Q: A phenylalanine on a strand flanked by glutamates marks this site on the probable glycine cleavage system H protein. The binder is a nanobody, numbered sequentially rather than by an antibody scheme.

Target: MADNSEVRDDLRYTVNDEWAKAEGGNVRVGITDHAQEQLTDIVFVELPKAGTKVRQGEVIGQVESVKTVAAINAPVSGEIVQVNEELEDAPQKFNESPYGEGWLAVIKMDDPSEYDGLLDADGYRKKLSE

Starting nanobody: EVQLVESGGGLVQPGGSLRLSCAASGFTFSSYSMSWVRQAPGKGLEWIGRIGIFGYTKYNPSLKSLVTISRDNSKNTLYLQMNSLRAEDTATYYCARVRRGSPPELRNTIIGLDYWGQGTTVTVSS

Predicted structure:
Amino acid sequence: MADNSEVRDDLRYTVNDEWAKAEGGNVRVGITDHAQEQLTDIVFVELPKAGTKVRQGEVIGQVESVKTVAAINAPVSGEIVQVNEELEDAPQKFNESPYGEGWLAVIKMDDPSEYDGLLDADGYRKKLSE
Amino acid sequence: EVQLVESGGGLVQPGGSLRLSCAASGFTFSSYSMSWVRQAPGKGLEWIGRIGIFGYTKYNPSLKSLVTISRDNSKNTLYLQMNSLRAEDTATYYCARVRRGSPPELRNTIIGLDYWGQGTTVTVSS
């Protein structure tokens, strides 16, 4: 099966198929196009709570598809300052618009160097080819 | 066996506050969303709210200013904090487990709940 998933050049990535976008001192988080393709139809998300302090790599959310469940991990340490509550009623936005409307949370970064350490697009493309 | 045991009910004066607890056993508490429901004497069941496994909360809009739901996964305990209580808040209060695999539109209803506790009674009276 050919891997035709989209990888955006303006994002950073984790080895667990999360994307991260720096927005000033904040990081927006979601799952990649590859992740949503592997999961198929997403039917529910367990959202994090705004105000929660998290460490890099900590599970902050969970998606449920018709066949499987996958964790969403924090790409950086910080405080969750915004949660995409629209996903409560429309979890398919992860499938339809993984890099747009399908974002999970915004984290106010504790340590910007954690963001700099994430995979760039080429690094993530190499991870996907392995 | 799944068990949910509510406690903390009793008599409280109007304007008062009360915290209810729900002790969970027989399942992996931290892996399930949980809800509170109430039933006033002679009335139907009223869904109060839900708390997700990561602490996200959703409330019945009519009760949002009255209640706060929290959980402590290390103690397998669900909580309902109620403030500024009124006589109309007199009810039996139930904790319940949210059924996994339910579509989103059912998870904020009583239909999406698979196991219920026995209830604890709150009476708001002078």
């Amino acid at each position: 099966m050919a891997d035709n998933s989209e990888v955006r050049d303006d994002l950073r990535y984790t080895v667990n198929d999360e994307w991260a976008k720096a927005e000033g001192g904040n990081v927006r988080v979601g799952i990649t196009d590859h992740a949503q393709e592997q999961l198929t139809d997403i039917v529910f998300v367990e959202l994090p709570k705004a105000g929660t302090k998290v460490r890099q790599g900590e599970v902050i959310g969970q998606v449920e598809s018709v066949k499987t469940v996958a964790a969403i991990n924090a790409p950086v340490s910080g405080e969750i300052v915004q949660v995409n509550e629209e996903l409560e009623d429309a979890p398919q936005k992860f499938n339809e618009s993984p890099y747009g409307e399908g974002w999970l949370a915004v984290i106010k970064m504790d340590d910007p160097s954690e963001y700099d350490g994430l995979l760039d697009a080429d690094g993530y493309r190499k991870k996907l080819s392995e | 066996e799944v068990q949910l045991v509510e406690s903390g009910g009793g008599l409280v004066q109007p304007g008062g506050s009360l915290r209810l607890s729900c002790a969970a056993s027989g399942f992996t508490f931290s892996s399930y969303s949980m809800s509170w429901v109430r039933q006033a004497p002679g009335k139907g069941l009223e869904w109060i709210g839900r708390i997700g496994i990561f602490g996200y909360t959703k409330y019945n809009p009519s009760l949002k200013s009255l209640v706060t739901i929290s959980r402590d996964n290390s103690k397998n305990t669900l909580y309902l904090q109620m403030n500024s209580l009124r006589a109309e808040d007199t009810a039996t209060y139930y904790c319940a487990r949210v059924r996994r695999g339910s579509p989103p539109e059912l998870r904020n209803t009583i239909i999406g709940l698979d196991y219920w506790g026995q209830g604890t009674t709150v009476t708001v009276s002078s």

How do they meet?

A: The structures and binding changes are all computed, not measured. That phenylalanine, target F44, lies against P104 and R107 of the binder's CDR3, and R107 forms a salt bridge with target E64. Binder S33 in CDR1 and the backbone of I53 in CDR2 hydrogen-bond to target E46. Binder F54 covers a patch around target L47, V59 and I60, while binder Y56 rests against target L47 and E85. Binder R50 and N108 engage target E88.

Q: Do I53N, F54W, Y56L and K58S together leave binding intact?

A: No, they are predicted to impair it severely. No reliable pose emerges. These CDR2 substitutions replace side chains that fitted around target E46 and L47, but none can be blamed individually.

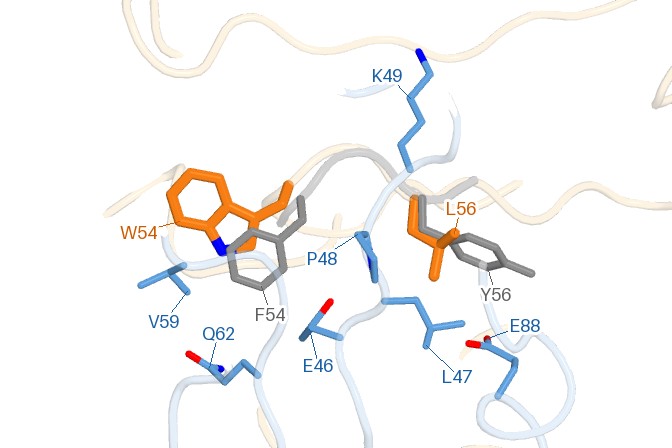
F54W and Y56L are laid onto the parent pose near target E46, L47 and V59, with old side chains gray, new ones orange and target residues blue. These views use one predicted model apiece and draw its polar contacts as dashes; the text counts only contacts that most of the models share.

Q: Is the I111E design a better binder, a worse one or equivalent?

A: A better binder, by prediction. Neither isoleucine nor glutamate at this CDR3 position keeps steady contact with the target. Binder Y56 gains contact with target E88, but the contacts offer no clear explanation. I111E enters the parent sequence, on which the next design builds.

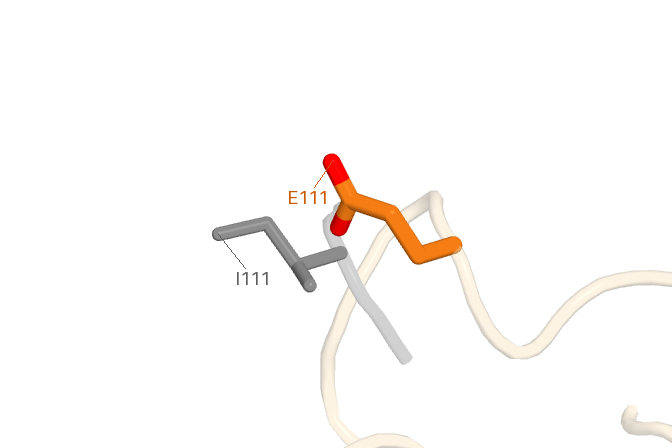
I111E is shown, with no target residue close enough to draw.

Q: Would you keep S33K or drop it?

A: Drop it; predicted binding suffers badly. The small CDR1 serine hydrogen-bonds to target E46, whereas the lysine design has no dependable placement. Lysine's charge suits a glutamate, so the likely problem is room for its long side chain.

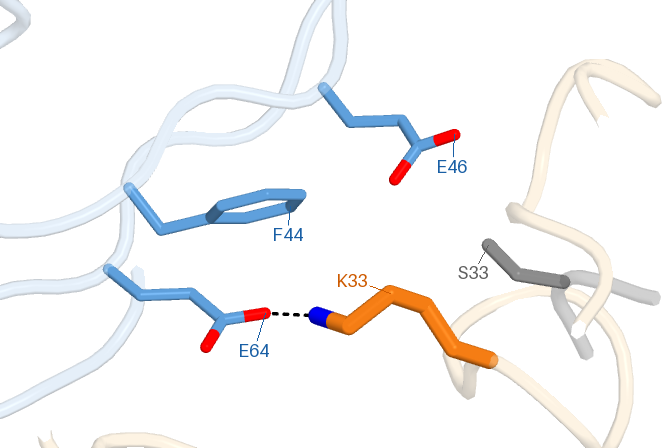
S33K is shown near target F44, E46 and E64.

Q: Does combining S33F, R50Y, Y56N and R107N weaken or strengthen the grip?

A: It greatly weakens the modelled grip, and the pose becomes uncertain. Across the three loops, it removes the serine bonded to target E46, the arginines paired with target E88 and E64, and the ring against target L47. Any of these losses could matter.

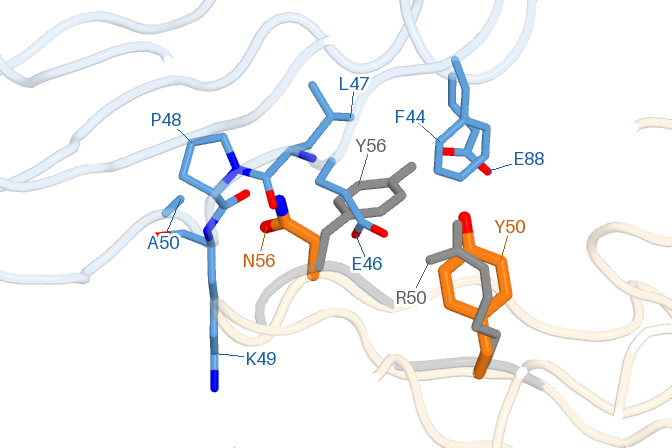
Y56N and R50Y are laid onto the parent pose near target F44, L47 and E88.

Q: Does Y56R improve binding?

A: Yes, it is predicted to. The CDR2 tyrosine simply rests against target L47, E85 and E88. Arginine keeps the L47 contact, lies along target K49, hydrogen-bonds to the backbone of target P48 and forms salt bridges with E85 and E88. Its long stem and charged tip seem to suit a greasy patch edged with acids. Elsewhere, binder N108 loses its bond to target E88, and binder S31 gains a backbone hydrogen bond to target Q62. Y56R joins I111E in the parent sequence.

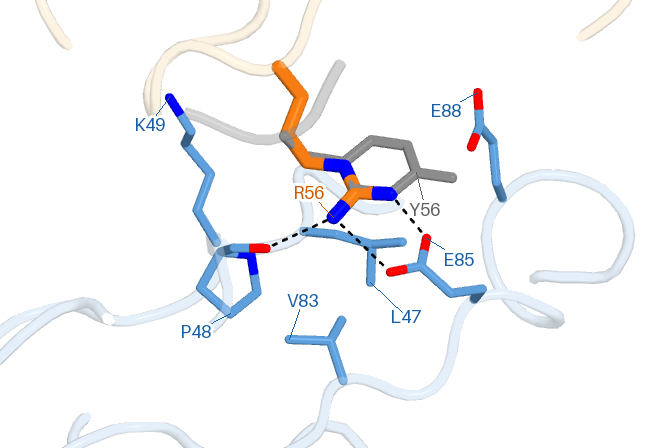
Y56R is shown near target L47, P48, K49, E85 and E88.

Q: Suppose S102V is present. Does the nanobody become a poorer binder?

A: No, it is expected to be about as good as before. Serine at this CDR3 position only grazes target V43, and valine only grazes target V43 and E64, so little seems to depend on it. The parent sequence stays unchanged.

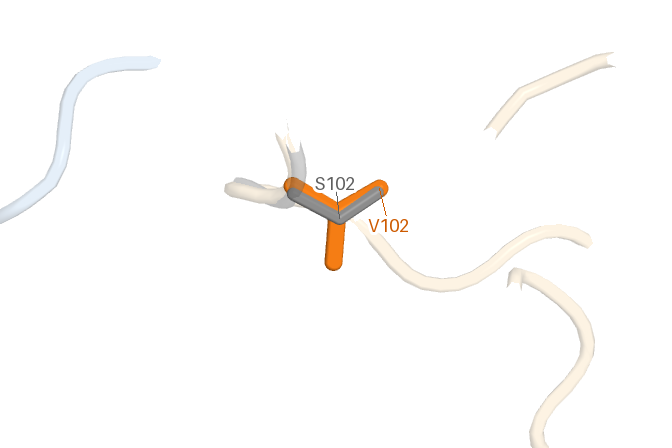
S102V is shown, with no target residue near enough to draw.

Q: Do S33T, T57A, S102G and G112A together leave binding intact?

A: No, computed binding falls sharply. Threonine preserves the hydrogen bond to target E46, binder positions 57 and 112 have no steady contact before or after, and glycine gives up only a brush with target V43. Binder S31 loses its bond to target Q62, while binder K58 gains contact with target E88. These modest shifts don't explain so large a drop or single out a substitution.

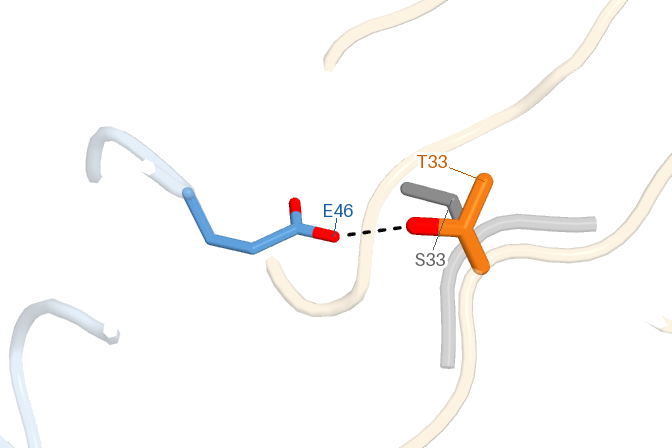
S33T is shown beside target E46.

Q: How does R107S compare: better, worse or equivalent?

A: A much worse binder, in the prediction. Serine still touches target F44, but this CDR3 position loses its salt bridge to target E64, which suggests that the charge matters. Hydrogen bonds from binder S31 and R56 to target Q62 and P48, respectively, also disappear.

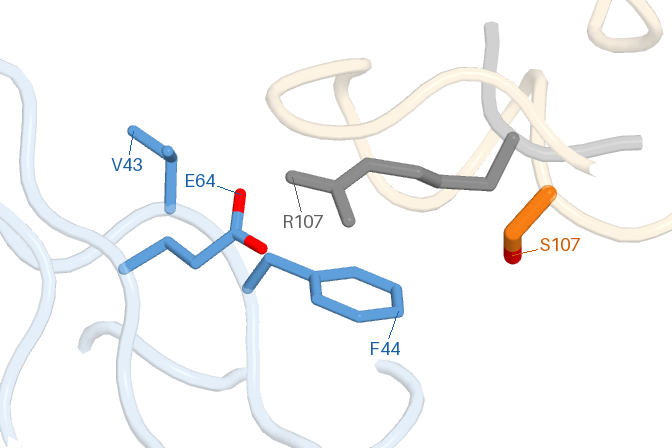
R107S is shown near target V43, F44 and E64.

Q: Is G101E one to keep or drop?

A: Drop it; modelled binding suffers heavily. The CDR3 glycine hydrogen-bonds through its backbone to target E64, whereas glutamate hardly reaches that residue. Binder R100 also loses contact with target V69. Repulsion between the acids, or a side chain crowding the loop, could be responsible.

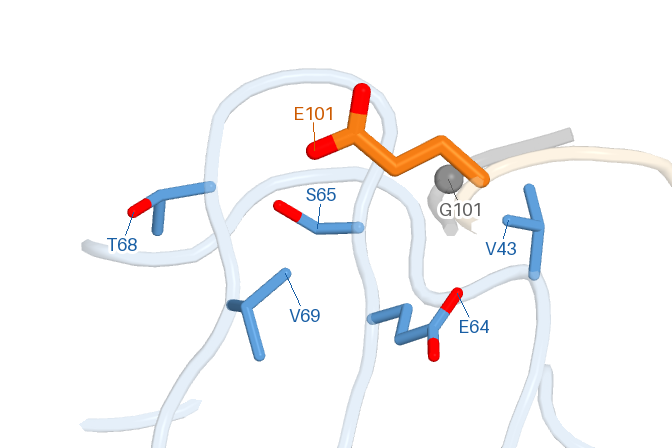
G101E is shown near target E64, S65 and V69.

Q: Does R107M weaken or strengthen the grip?

A: It weakens the predicted grip greatly. Methionine keeps the contact with target F44 but cannot form the salt bridge to target E64, and binder S31, F54 and R100 lose contacts too. With both short serine and long methionine faring badly, the missing positive charge is the likely common cause.

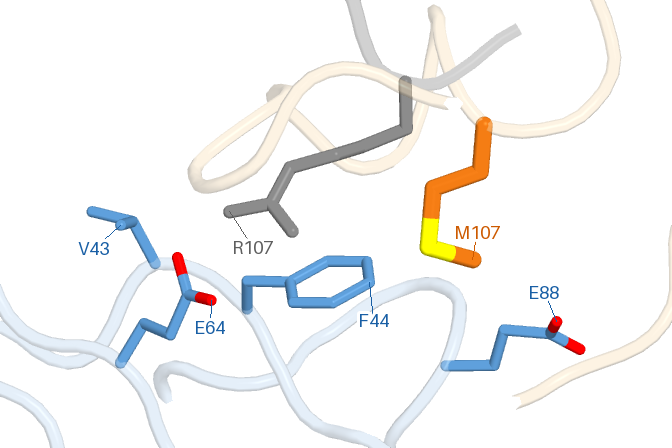
R107M is shown near target F44, E64 and E88.

Q: Does I53F improve binding?

A: No, it makes predicted binding far worse. The CDR2 isoleucine nestles against target E46 and Q62, with its backbone bonded to E46. Phenylalanine yields no trustworthy pose, perhaps because its larger, rigid ring prevents that close approach.

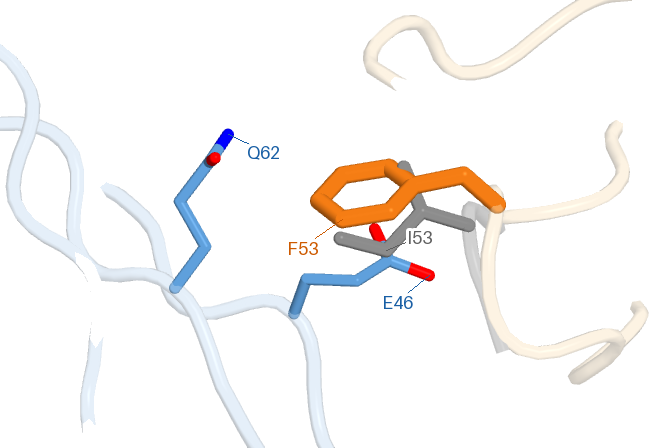
I53F is shown beside target E46 and Q62.

Q: Suppose R50V, S102V, E105S and L106R are all present. Is the binder poorer?

A: No, it is predicted to be better. In the parent sequence, CDR2's R50 now only skims target F44 and E88, and valine there makes no steady contact. In CDR3, V102 brushes target V43 and F44, while positions 105 and 106 still have no lasting contact.

The gains appear elsewhere: binder G55 makes a backbone hydrogen bond to target K49, binder R56 bonds to the backbone of target L47, and binder P104 settles against target F44. A more positive CDR3 may suit this acidic surface, but no substitution can take the credit, and S102V alone is neutral. All four enter the parent sequence.

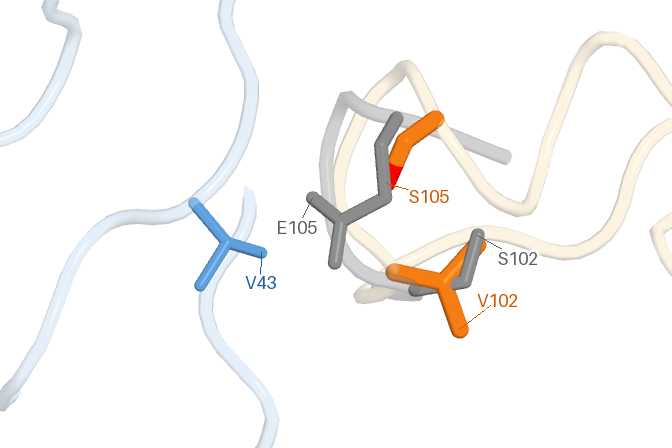
S102V and E105S are shown with target V43.

Q: Does G52Y leave binding intact?

A: No, it is expected to impair binding severely. The CDR2 glycine makes only faint contact with target E46, yet the tyrosine design cannot be placed with confidence. Glycine may be useful here because it takes up so little space.

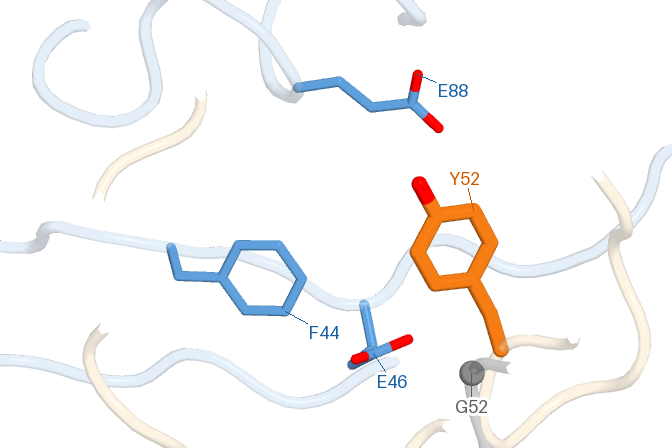
G52Y is shown near target F44, E46 and E88.

Q: Evaluate R56Y: better binder, worse binder or equivalent?

A: A far worse binder, as modelled. The restored tyrosine lies against target L47, P48 and K49 and still hydrogen-bonds to the P48 backbone. It lacks arginine's salt bridge to target E85 and its bond to the L47 backbone, and the ring's packing apparently cannot compensate.

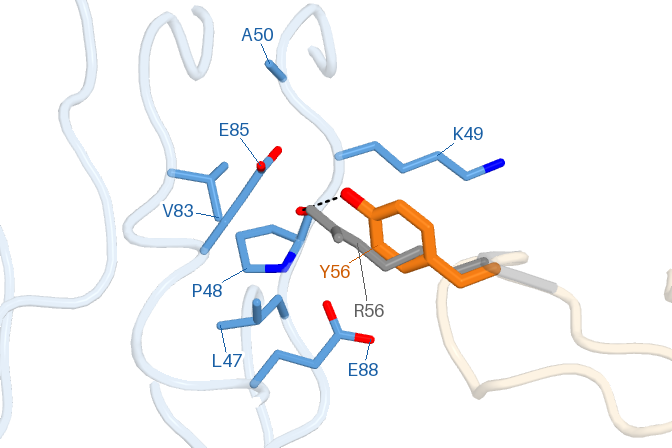
R56Y is shown near target L47, P48, K49 and E85.

Q: Would you keep the R56M design or drop it?

A: Drop it; computed binding suffers greatly, and no convincing pose remains. Methionine resembles arginine's flexible stem but lacks the tip that bonds to target E85 and the backbone of L47 and P48. That again suggests the tip matters.

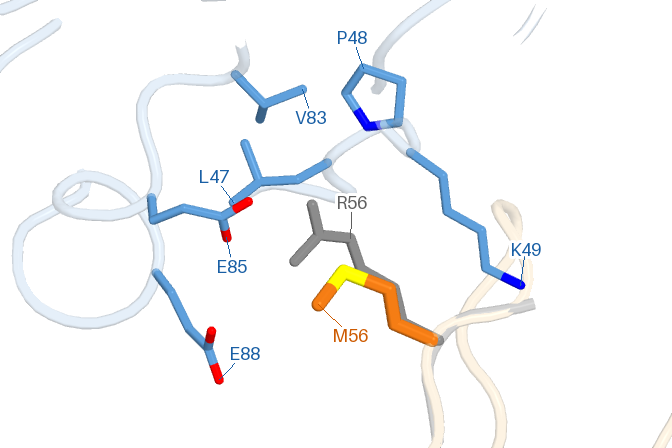
R56M is shown near target L47, K49, E85 and E88.

Q: Is the grip weaker or stronger with G52H?

A: Much weaker, by prediction. Where glycine just grazes target E46, histidine leans against target F44, but binder G55 and R56 lose their hydrogen bonds to target K49 and L47, respectively. Added bulk probably displaces CDR2, which would also fit the tyrosine result at this position.

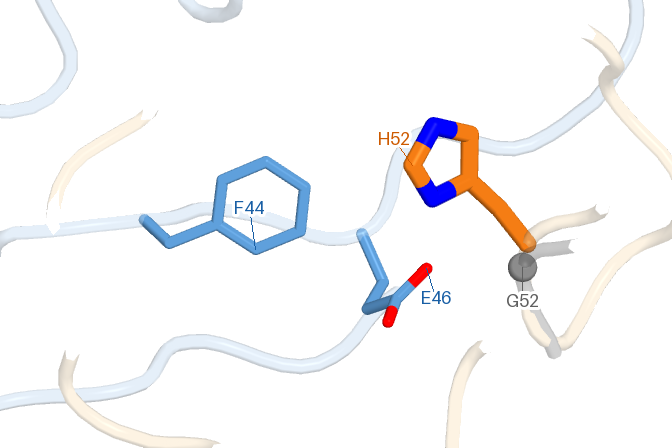
G52H is shown beside target F44 and E46.

Q: Does R100Y improve binding to the target?

A: No, modelled binding becomes far worse. Both side chains at this CDR3 position lie against target E64 and V69, although binder G55 loses its bond to target K49. The local contacts don't explain the drop; losing a positive charge near E64 is one possibility.

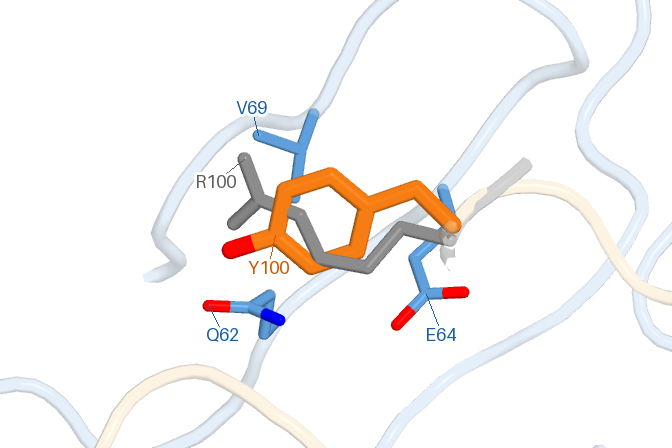
R100Y is shown near target Q62, E64 and V69.

Q: Suppose the nanobody carries R56S. Does it become a poorer binder?

A: Yes, it is predicted to be much poorer. Serine scarcely reaches target K49 and gives up arginine's interactions with target L47, P48 and E85. Neighbouring binder G55 loses its hydrogen bond as well. Serine seems to lack both the reach and the charge this position needs.

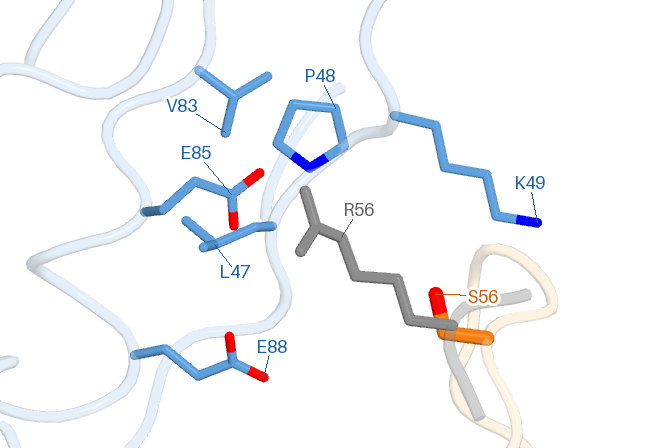
R56S is shown near target L47, P48, K49 and E85.

Q: Which design is best overall?

A: The one carrying R50V, Y56R, S102V, E105S, L106R and I111E. It is predicted to bind far better than the starting nanobody, and its interface is modelled with confidence.

Final nanobody: EVQLVESGGGLVQPGGSLRLSCAASGFTFSSYSMSWVRQAPGKGLEWIGVIGIFGRTKYNPSLKSLVTISRDNSKNTLYLQMNSLRAEDTATYYCARVRRGVPPSRRNTIEGLDYWGQGTTVTVSS

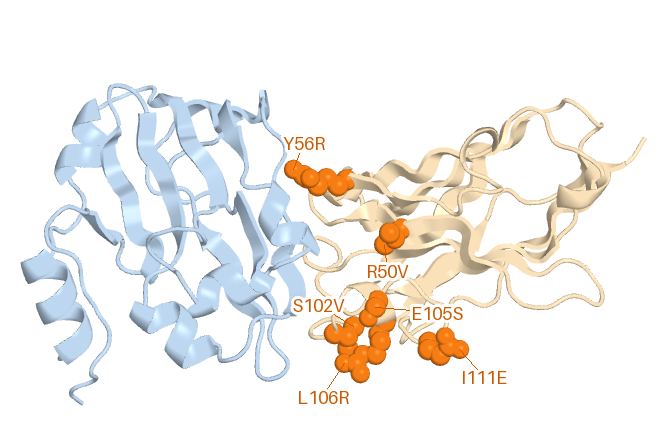
The whole final complex is shown with the target pale blue, the binder pale orange and side chains that differ from the start as orange spheres.

Q: What does this target want from a binder?

A: The predictions favor long, positive side chains that lie against hydrophobic residues and reach nearby glutamates. Binder R56 spans target L47 and E85 while bonding to the target backbone, binder R107 covers target F44 and pairs with E46 and E64, and binder R100 lies along target E64 and V69. Binder K58 pairs with target E88 and binder F54 covers the patch around target L47 and V59, though neither is tested alone.

They also favor compact residues where the loops approach closely: binder S33, G52 and I53 around target E46, and binder G101 at target E64. They argue against bulk at binder positions 33, 52 and 53, an acid at 101, and neutral replacements at 56, 100 or 107, even when the packing survives.